Researcher: The target is a DUF3024 domain-containing protein from Spirochaetae bacterium HGW-Spirochaetae-6, and its sequence, possibly a single domain, is: MPFNDIEKFKYEKIADKFLEKRRPPIHIRNKLDISYKIIDTSIEIYEIRPSWRDEKEILETPVAKAKFIKKTKTWKIYWQRADLKWHKYDPNPEVQLLDDFFKIVDEDKNCCFWG

The starting design, an 86-residue minibinder, is: QRLKKLRRMKEMAEKILEMIENGEDPEKIHKEIQEFKRFVAKNPLFPFKLRMFEYFERRGKDHPEAFAVFEWYLKQLLRRLRRLLQ

Computed backbone of the complex, before any changes:
């Protein structure tokens, strides 16, 4: 069951605050930007860039995912490896608050999300 | 041993950033970036995505935008390395 409108607005506000902090400067954004999507009960972070072959085509590369678990009211954290699959983020696989997910992604202490 | 490799990575990243900020010869900067890439590949400290090199290689050293994007990635990497090495 997806998030209701109240939950969605709450999580969008938290995600927007993360974007304000992490987005590259305006002059780079046409070559590299960051976005998120809310899909069912997950929030997914992407890097965005135009395709080398056709600059009208926008490529979205998955970075991190937080999946809300209704039973525990927690968020499971995933990252995408070179195999293009979601993998459990073993250093911090689950957090209580969505804010903690974004803090972990921003700090990237294990160099798993960015670069 | 891991700490030593992290310090070396930080030193290489700082050197490249300084060269870019000083406007040094693009060919010299390119060579340093290739050395850095080889170091990262040879010393896999993390499951490192290497996306920071992809943009530079595809746009080349003769495209001014490549240095700006690479500089942004270097600054983000250095912020993380400095935090890890405190």
């Amino acid at each position: 069951m997806p998030f209701n409108d109240i939950e969605k607005f709450k999580y969008e506000k938290i995600a927007d605050k993360f974007l304000e902090k992490r987005r590259p400067p305006i002059h780079i954004r046409n070559k590299l930007d960051i976005s998120y999507k809310i899909i069912d009960t997950s929030i997914e972070i992407y890097e965005i860039r135009p395709s080398w072959r056709d600059e009208k085509e926008i490529l979205e590369t998955p970075v991190a995912k937080a999946k809300f678990i209704k039973k525990t009211k927690t968020w499971k954290i995933y990252w995408q490896r070179a195999d293009l699959k979601w993998h459990k983020y073993d250093p911090n696989p689950e957090v209580q608050l969505l804010d903690d997910f974004f803090k972990i992604v921003d700090e990237d202490k294990n160099c798993c999300f960015w670069g | 041993q891991r700490l030593k490799k992290l310090r070396r990575m930080k030193e290489m990243a700082e050197k490249i950033l300084e060269m870019i900020e000083n406007g040094e010869d693009p060919e010299k900067i390119h060579k340093e970036i290739q050395e850095f890439k080889r170091f990262v590949a040879k010393n896999p400290l993390f499951p490192f995505k290497l996306r920071m090199f992809e943009y530079f290689e595809r746009r080349g050293k003769d495209h001014p935008e490549a240095f700006a994007v690479f500089e942004w990635y270097l600054k983000q990497l250095l912020r993380r390395l400095r935090r890890l090495l405190q």

Where do they meet?

Modeller: Every structure and effect on binding here is computed rather than measured. The binder's loop from F46 to R51 lies along the target's tail, which ends at G115. Its third helix faces target W52, and its fourth reaches from target P24, P25, I28 and L32 to D108 and K109.

Researcher: Binder E54 forms a salt bridge with target R49 and rests on W52, while binder V69 grazes target I28 and K31. Does E54H/V69L reduce predicted binding?

Modeller: Yes, it reduces it, and no reliable complex emerges. Histidine gives up the negative charge facing R49, and leucine may fit the helix surface differently from valine. Either could be responsible.

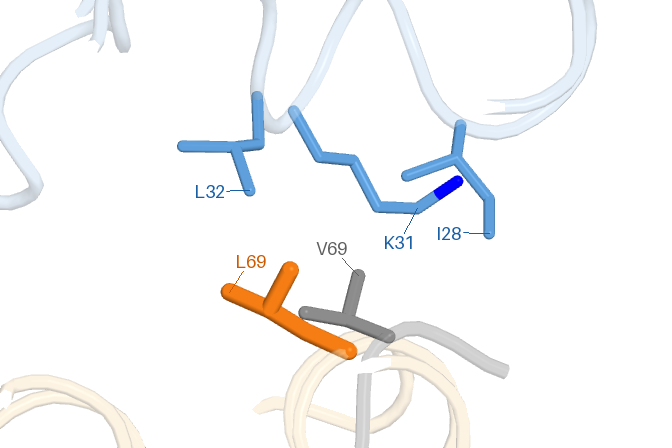
V69L beside target I28, K31 and L32, with the old side chain gray, the new one orange and target residues blue. Dashes in these pictures mark polar contacts in a single prediction; the text follows the consensus of the predictions, so the two can differ.

Researcher: Binder L84 leans on target K109. I'm curious whether L84N is expected to hold the target more firmly than the parent sequence, our best so far.

Modeller: No, about as firmly. Asparagine hydrogen-bonds to the K109 backbone, and binder R79 gains a salt bridge with target D106. This edge of the interface seems to accept polar or hydrophobic contact. The parent stays.

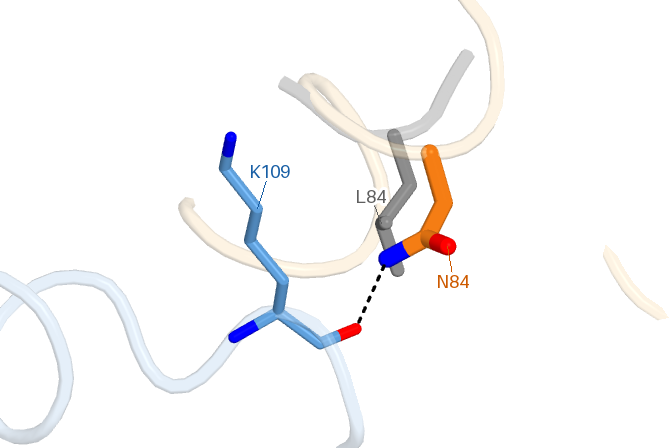
L84N beside target K109.

Researcher: Binder F46 lies against target N110 and C111. What's the predicted verdict on F46K?

Modeller: Indifferent: no real change. Lysine finds no lasting partner, but binder P47 picks up target N110 and binder K49 picks up C112, while a few other contacts lapse. The ring appears dispensable, perhaps because its neighbours compensate.

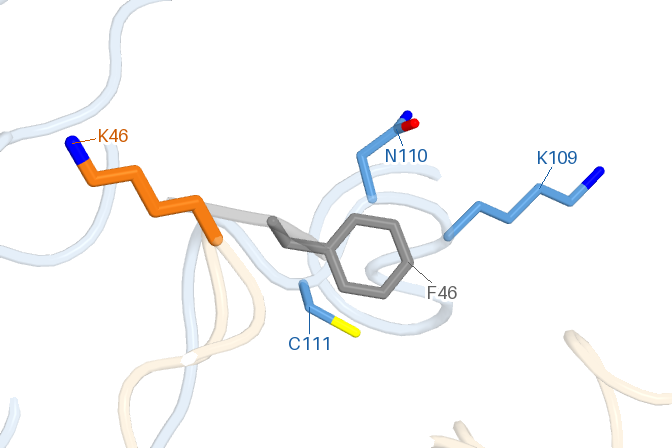
F46K near target K109, N110 and C111.

Researcher: Back to binder L84, against target K109. Were the binder to carry L84I, how would it fare?

Modeller: Likely on par with the parent sequence. Isoleucine only brushes target K109 and C111, while binder V69 settles against I28 and R79 again pairs with D106. Position 84 looks undemanding.

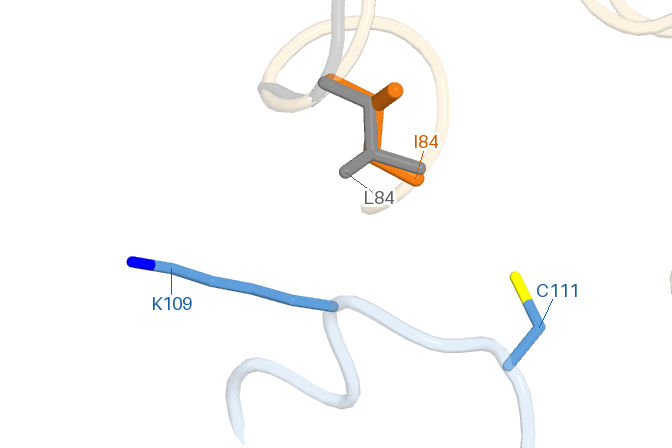
L84I near target K109 and C111.

Researcher: Binder F46 touches target N110 and C111. Binder R51 pairs with target E47, lies against T61 and the like-charged R49, and makes a backbone hydrogen bond with G115. Tag the prediction for F46Y/R51E: better, worse or tie.

Modeller: Worse, with no dependable placement on the target. Since position 46 tolerates even lysine, I suspect R51E, which would put a negative charge beside target E47, though it isn't tested alone.

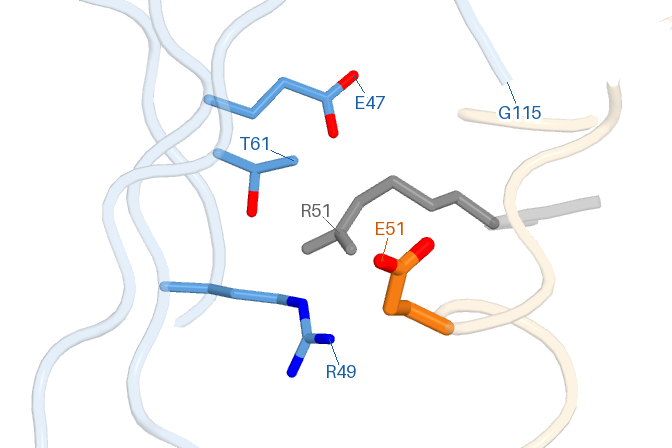
R51E among target E47, R49, T61 and G115.

Researcher: Binder L50, like R51, bonds backbone to backbone with target G115, and R51 has its salt bridge to E47. Does L50M/R51K reduce modelled binding?

Modeller: No, binding holds. Lysine keeps both the salt bridge and the backbone bond, while methionine hardly reaches G115 and binder M52 loses its bond there. Retaining the positive charge may be enough at 51.

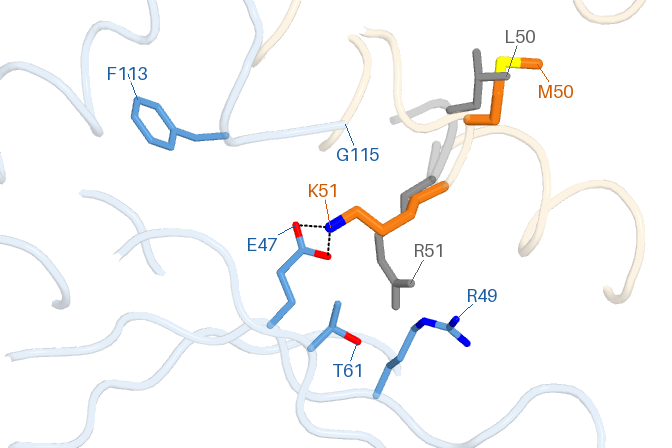
L50M/R51K with target E47, R49, T61, F113 and G115.

Researcher: Binder P47 sits against target W79 and C112, and binder Y73 against target L32 and G115. Is P47V/Y73L predicted to bind more firmly than the parent sequence?

Modeller: No, about as firmly. Valine makes no persistent contact, leucine keeps only L32, and binder L50 and R51 lose their backbone bonds to G115. The contacts don't explain why those losses cost so little.

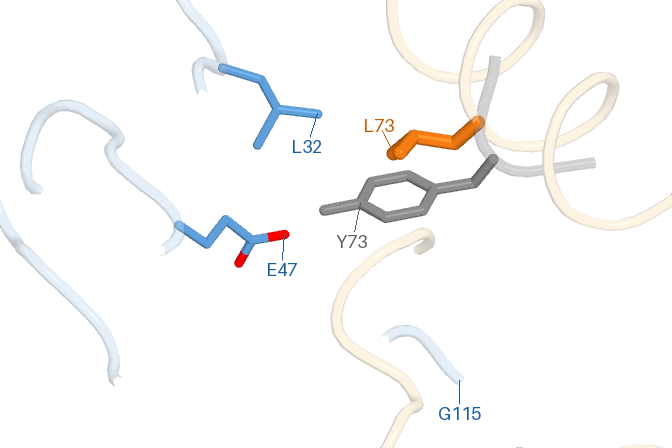
Y73L near target L32, E47 and G115.

Researcher: Binder W72 covers target P24, P25, I28 and L32, and binder R51 pairs with target E47. What's the computed verdict on R51E/W72F?

Modeller: Unfavorable: weaker binding, and the docking becomes uncertain. Both variants containing R51E lose ground, which fits repulsion from E47. The smaller ring's share can't be separated out here.

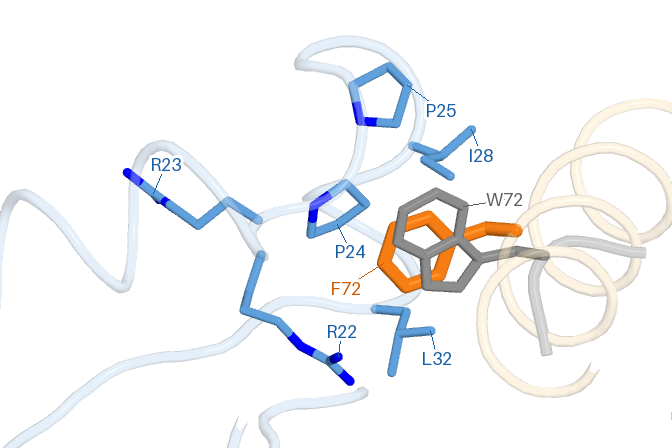
W72F beside target R22, R23, P24, P25, I28 and L32.

Researcher: Binder R58 rests on target W52, and binder W72 on that proline-rich patch. How would a binder carrying R58W/W72V fare?

Modeller: Likely worse than the parent sequence, with no convincing bound arrangement. Valine probably covers too little of the hydrophobic patch, though a bulky tryptophan at 58 might also crowd target W52.

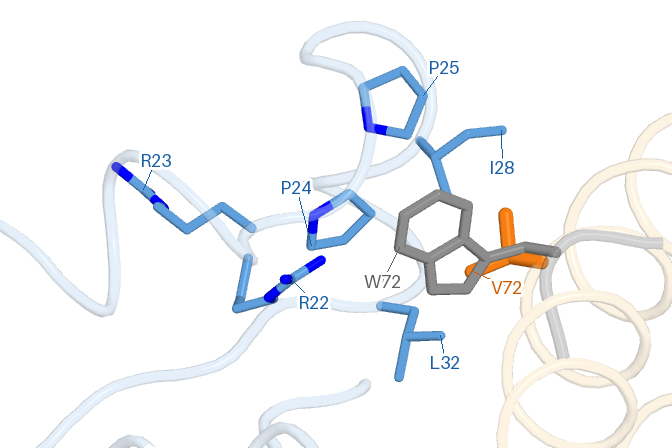
W72V beside target R22, R23, P24, P25, I28 and L32.

Researcher: Binder E65 touches target K31, and binder R79 sits near the like-charged target R22. Is the prediction for E65R/R79T better, worse or a tie?

Modeller: Worse, and the binder's position is unresolved. Arginine at 65 may repel K31. Threonine removes a charge near R22, but it suits helices less well and could hardly reach target D106, so the cause stays open.

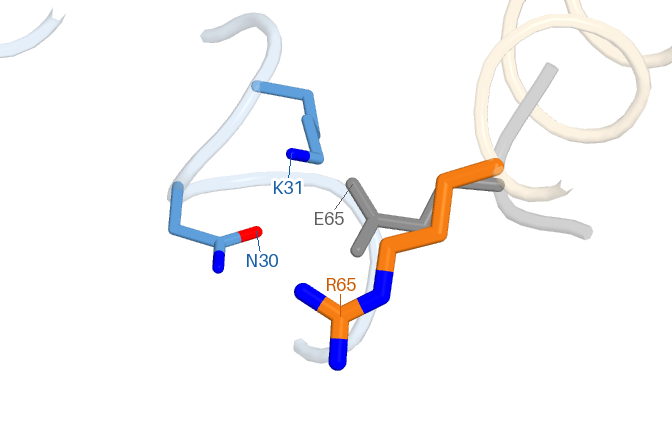
E65R near target N30 and K31.

Researcher: Binder E54 pairs with target R49, and binder W72 spans target P24 to L32. Does E54W/W72Q reduce predicted binding?

Modeller: Yes, it reduces it, again without a trustworthy complex. The variant removes a salt bridge and offers a polar amide to a hydrophobic patch. Both are plausible costs, and the original design remains the parent.

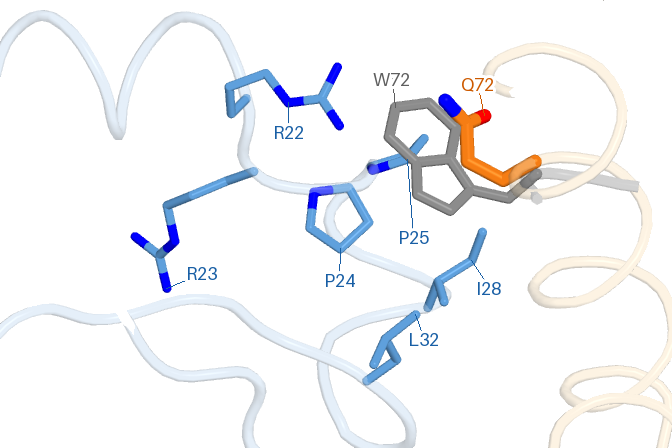
W72Q, laid onto the earlier design's pose, with target R22, R23, P24, P25, I28 and L32.

Researcher: Binder F48 has no stable target contact, and binder R58 lies on target W52. I'd appreciate your insight on whether F48K/R58Q is expected to bind more firmly.

Modeller: Yes, far more firmly, and it becomes the parent sequence. K48 hydrogen-bonds to the target's Q80 backbone, taking over from binder K49, pairs backbones with C111, and lies along C112 and F113. Q58 stays on W52 and adds a hydrogen bond to it. Binder L50 and R51 give up their backbone bonds to G115, so the loop seems to reseat. Lysine's long stem and charged tip suit a surface that mixes hydrophobic groups with exposed backbone, but neither replacement can take sole credit.

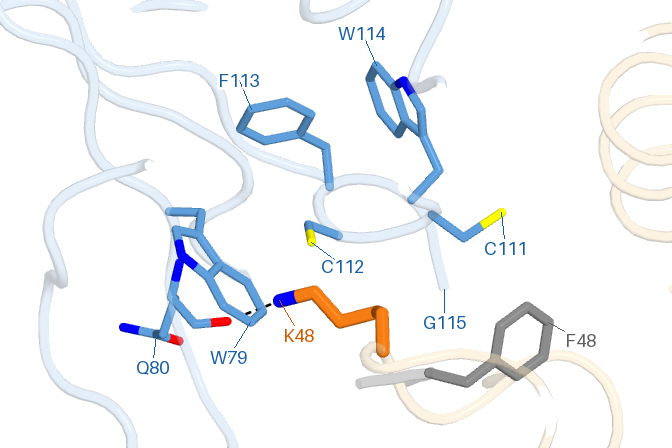
F48K with target W79, Q80 and the tail from C111 to G115.

Researcher: In this parent, binder Y55 rests on target W52, and binder W72 on target R23, P24, P25 and I28. What's the predicted verdict on Y55L/W72F?

Modeller: Unfavorable: much weaker binding. Leucine still touches W52, and phenylalanine meets P24, I28 and L32, but binder K48 loses its bonds to target Q80 and C111, gaining one to F113. Shrinking two aromatic residues may shift the whole binder.

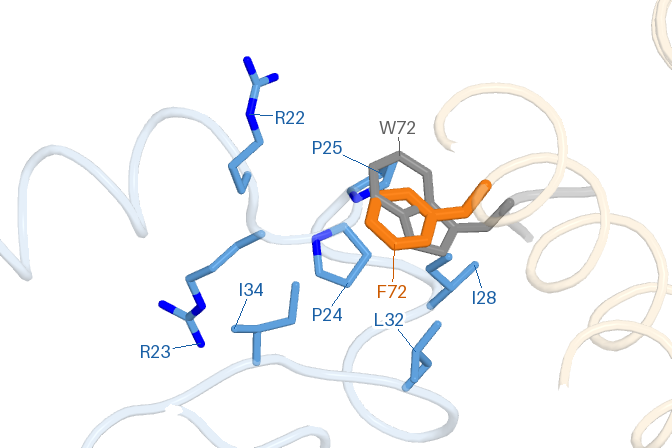
W72F with target R22, R23, P24, P25, I28, L32 and I34.

Researcher: Were the binder to carry only Y55Q, at that contact with target W52, how would it fare?

Modeller: Likely far worse than the parent sequence, with no well-defined complex. This isolates position 55. Since leucine there also accompanies a large loss, I infer that W52 wants a broad aromatic partner.

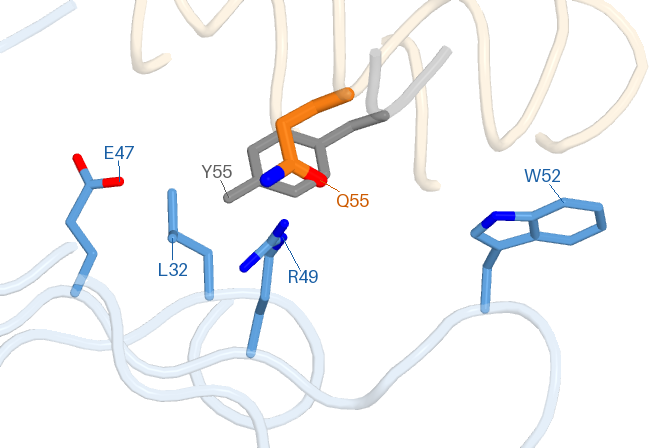
Y55Q near target L32, E47, R49 and W52.

Researcher: Binder V69 now sits against target K31, and binder Q76 just skims target R22. Tag the prediction for V69L/Q76M: better, worse or tie.

Modeller: Worse, by a wide margin, and the binding mode is uncertain. Both variants with V69L fall behind, hinting at limited room there, but losing the polar group at 76 could matter too.

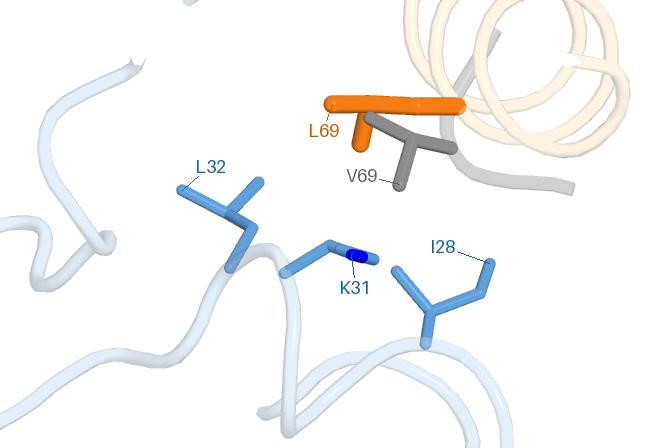
V69L beside target I28, K31 and L32.

Researcher: Binder Y73 now contacts target L32 and E47, hydrogen-bonding to the latter. Does Y73K reduce modelled binding?

Modeller: No, it increases it, and K73 joins the parent sequence. Lysine keeps the L32 contact, forms a salt bridge with target E47, and hydrogen-bonds to the G115 backbone. Binder R51 loses its own bridge to E47. Leucine at 73, in an earlier tie, offers only the L32 contact, so the charged tip probably supplies the gain.

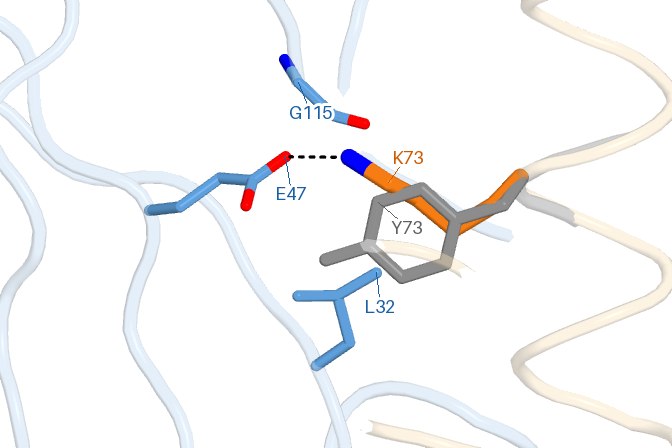
Y73K with target L32, E47 and G115.

Researcher: Binder A41 has no regular target contact, and binder W72 lies on target P24, P25 and I28. Is A41E/W72F expected to hold the target more firmly?

Modeller: No, about as firmly. E41 stays off the interface, F72 covers the same patch plus R23 and L32, and binder Q76 meets target W114. A smaller ring seems sufficient in this parent, which makes Y55L the likelier cause of the Y55L/W72F loss.

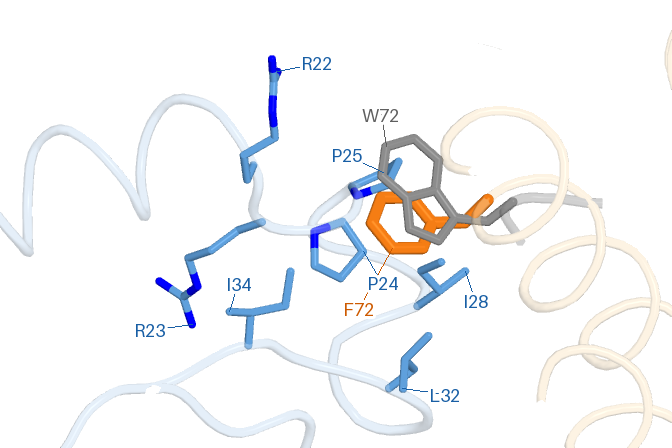
W72F against target R22, R23, P24, P25, I28, L32 and I34.

Researcher: Binder V40 also sits away from the target. With W72 on the same patch, what's the computed verdict on V40I/W72F?

Modeller: Indifferent: no real change, so the parent stays. I40 remains out of contact, and F72 touches target R23, P24, I28 and L32. That supports an aromatic ring at 72 without requiring tryptophan.

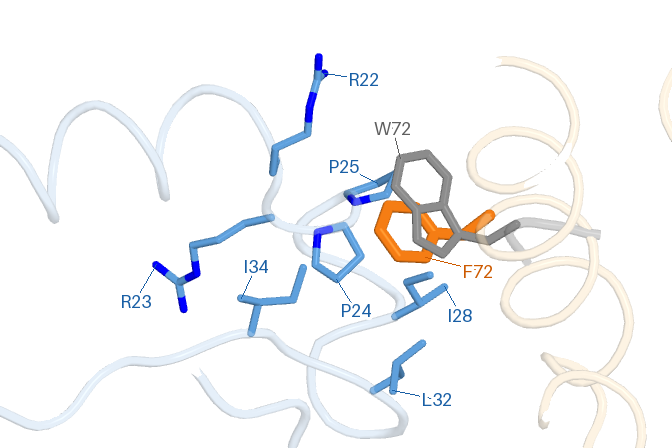
W72F among target R22, R23, P24, P25, I28, L32 and I34.

Researcher: Binder Q1 makes no sustained target contact, and binder E65 only grazes target K31. How would a binder with Q1S/E65G fare?

Modeller: Likely better than the parent sequence, and both replacements are kept. S1 remains out of contact, G65 still only grazes K31, and binder Y55 loses a contact with target R49. The contacts don't account for the gain. Glycine might ease the loop before the fourth helix, but that is conjecture.

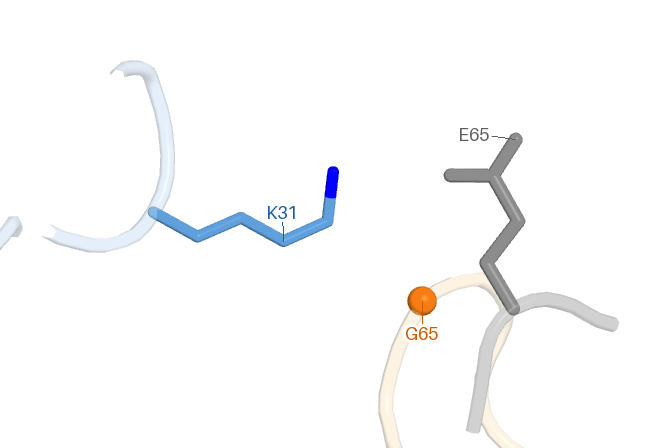
E65G near target K31.

Researcher: Which design comes out best overall?

Modeller: The one carrying Q1S/F48K/R58Q/E65G/Y73K, predicted to bind far better than the start, with a confidently modelled interface: SRLKKLRRMKEMAEKILEMIENGEDPEKIHKEIQEFKRFVAKNPLFPKKLRMFEYFEQRGKDHPGAFAVFEWKLKQLLRRLRRLLQ

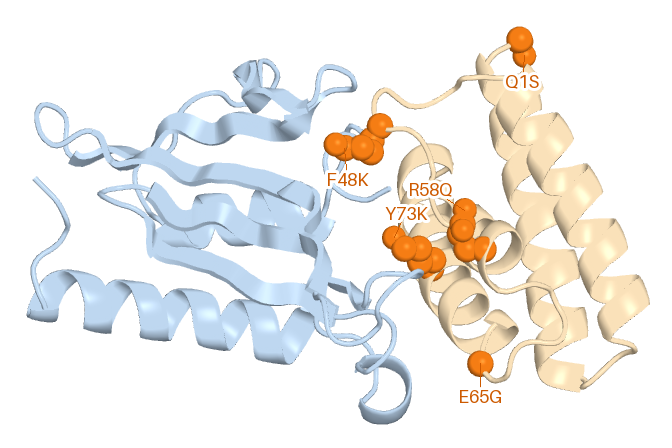
The whole final complex, with the target pale blue, the binder pale orange and side chains that differ from the start as orange spheres.

Researcher: So what does this target want from a binder?

Modeller: The predictions favor aromatic anchors alongside well-placed lysines. Tyrosine at binder position 55 covers target W52, and tryptophan or phenylalanine at 72 covers target P24, I28 and L32. Lysine at 73 spans target L32, E47 and G115. Lysine at 48, along the target's tail, and glutamine at 58, on W52, are favored as a pair. Binder R59 and R80 keep salt bridges to target E55 and D108, though neither is varied. Positions 46 and 84 look tolerant.

The clearest thing to avoid is losing the ring at 55. On evidence from paired replacements only, the predictions also argue against glutamate at 51, arginine at 65, leucine at 69, a non-aromatic residue at 72, and removing the acid at 54.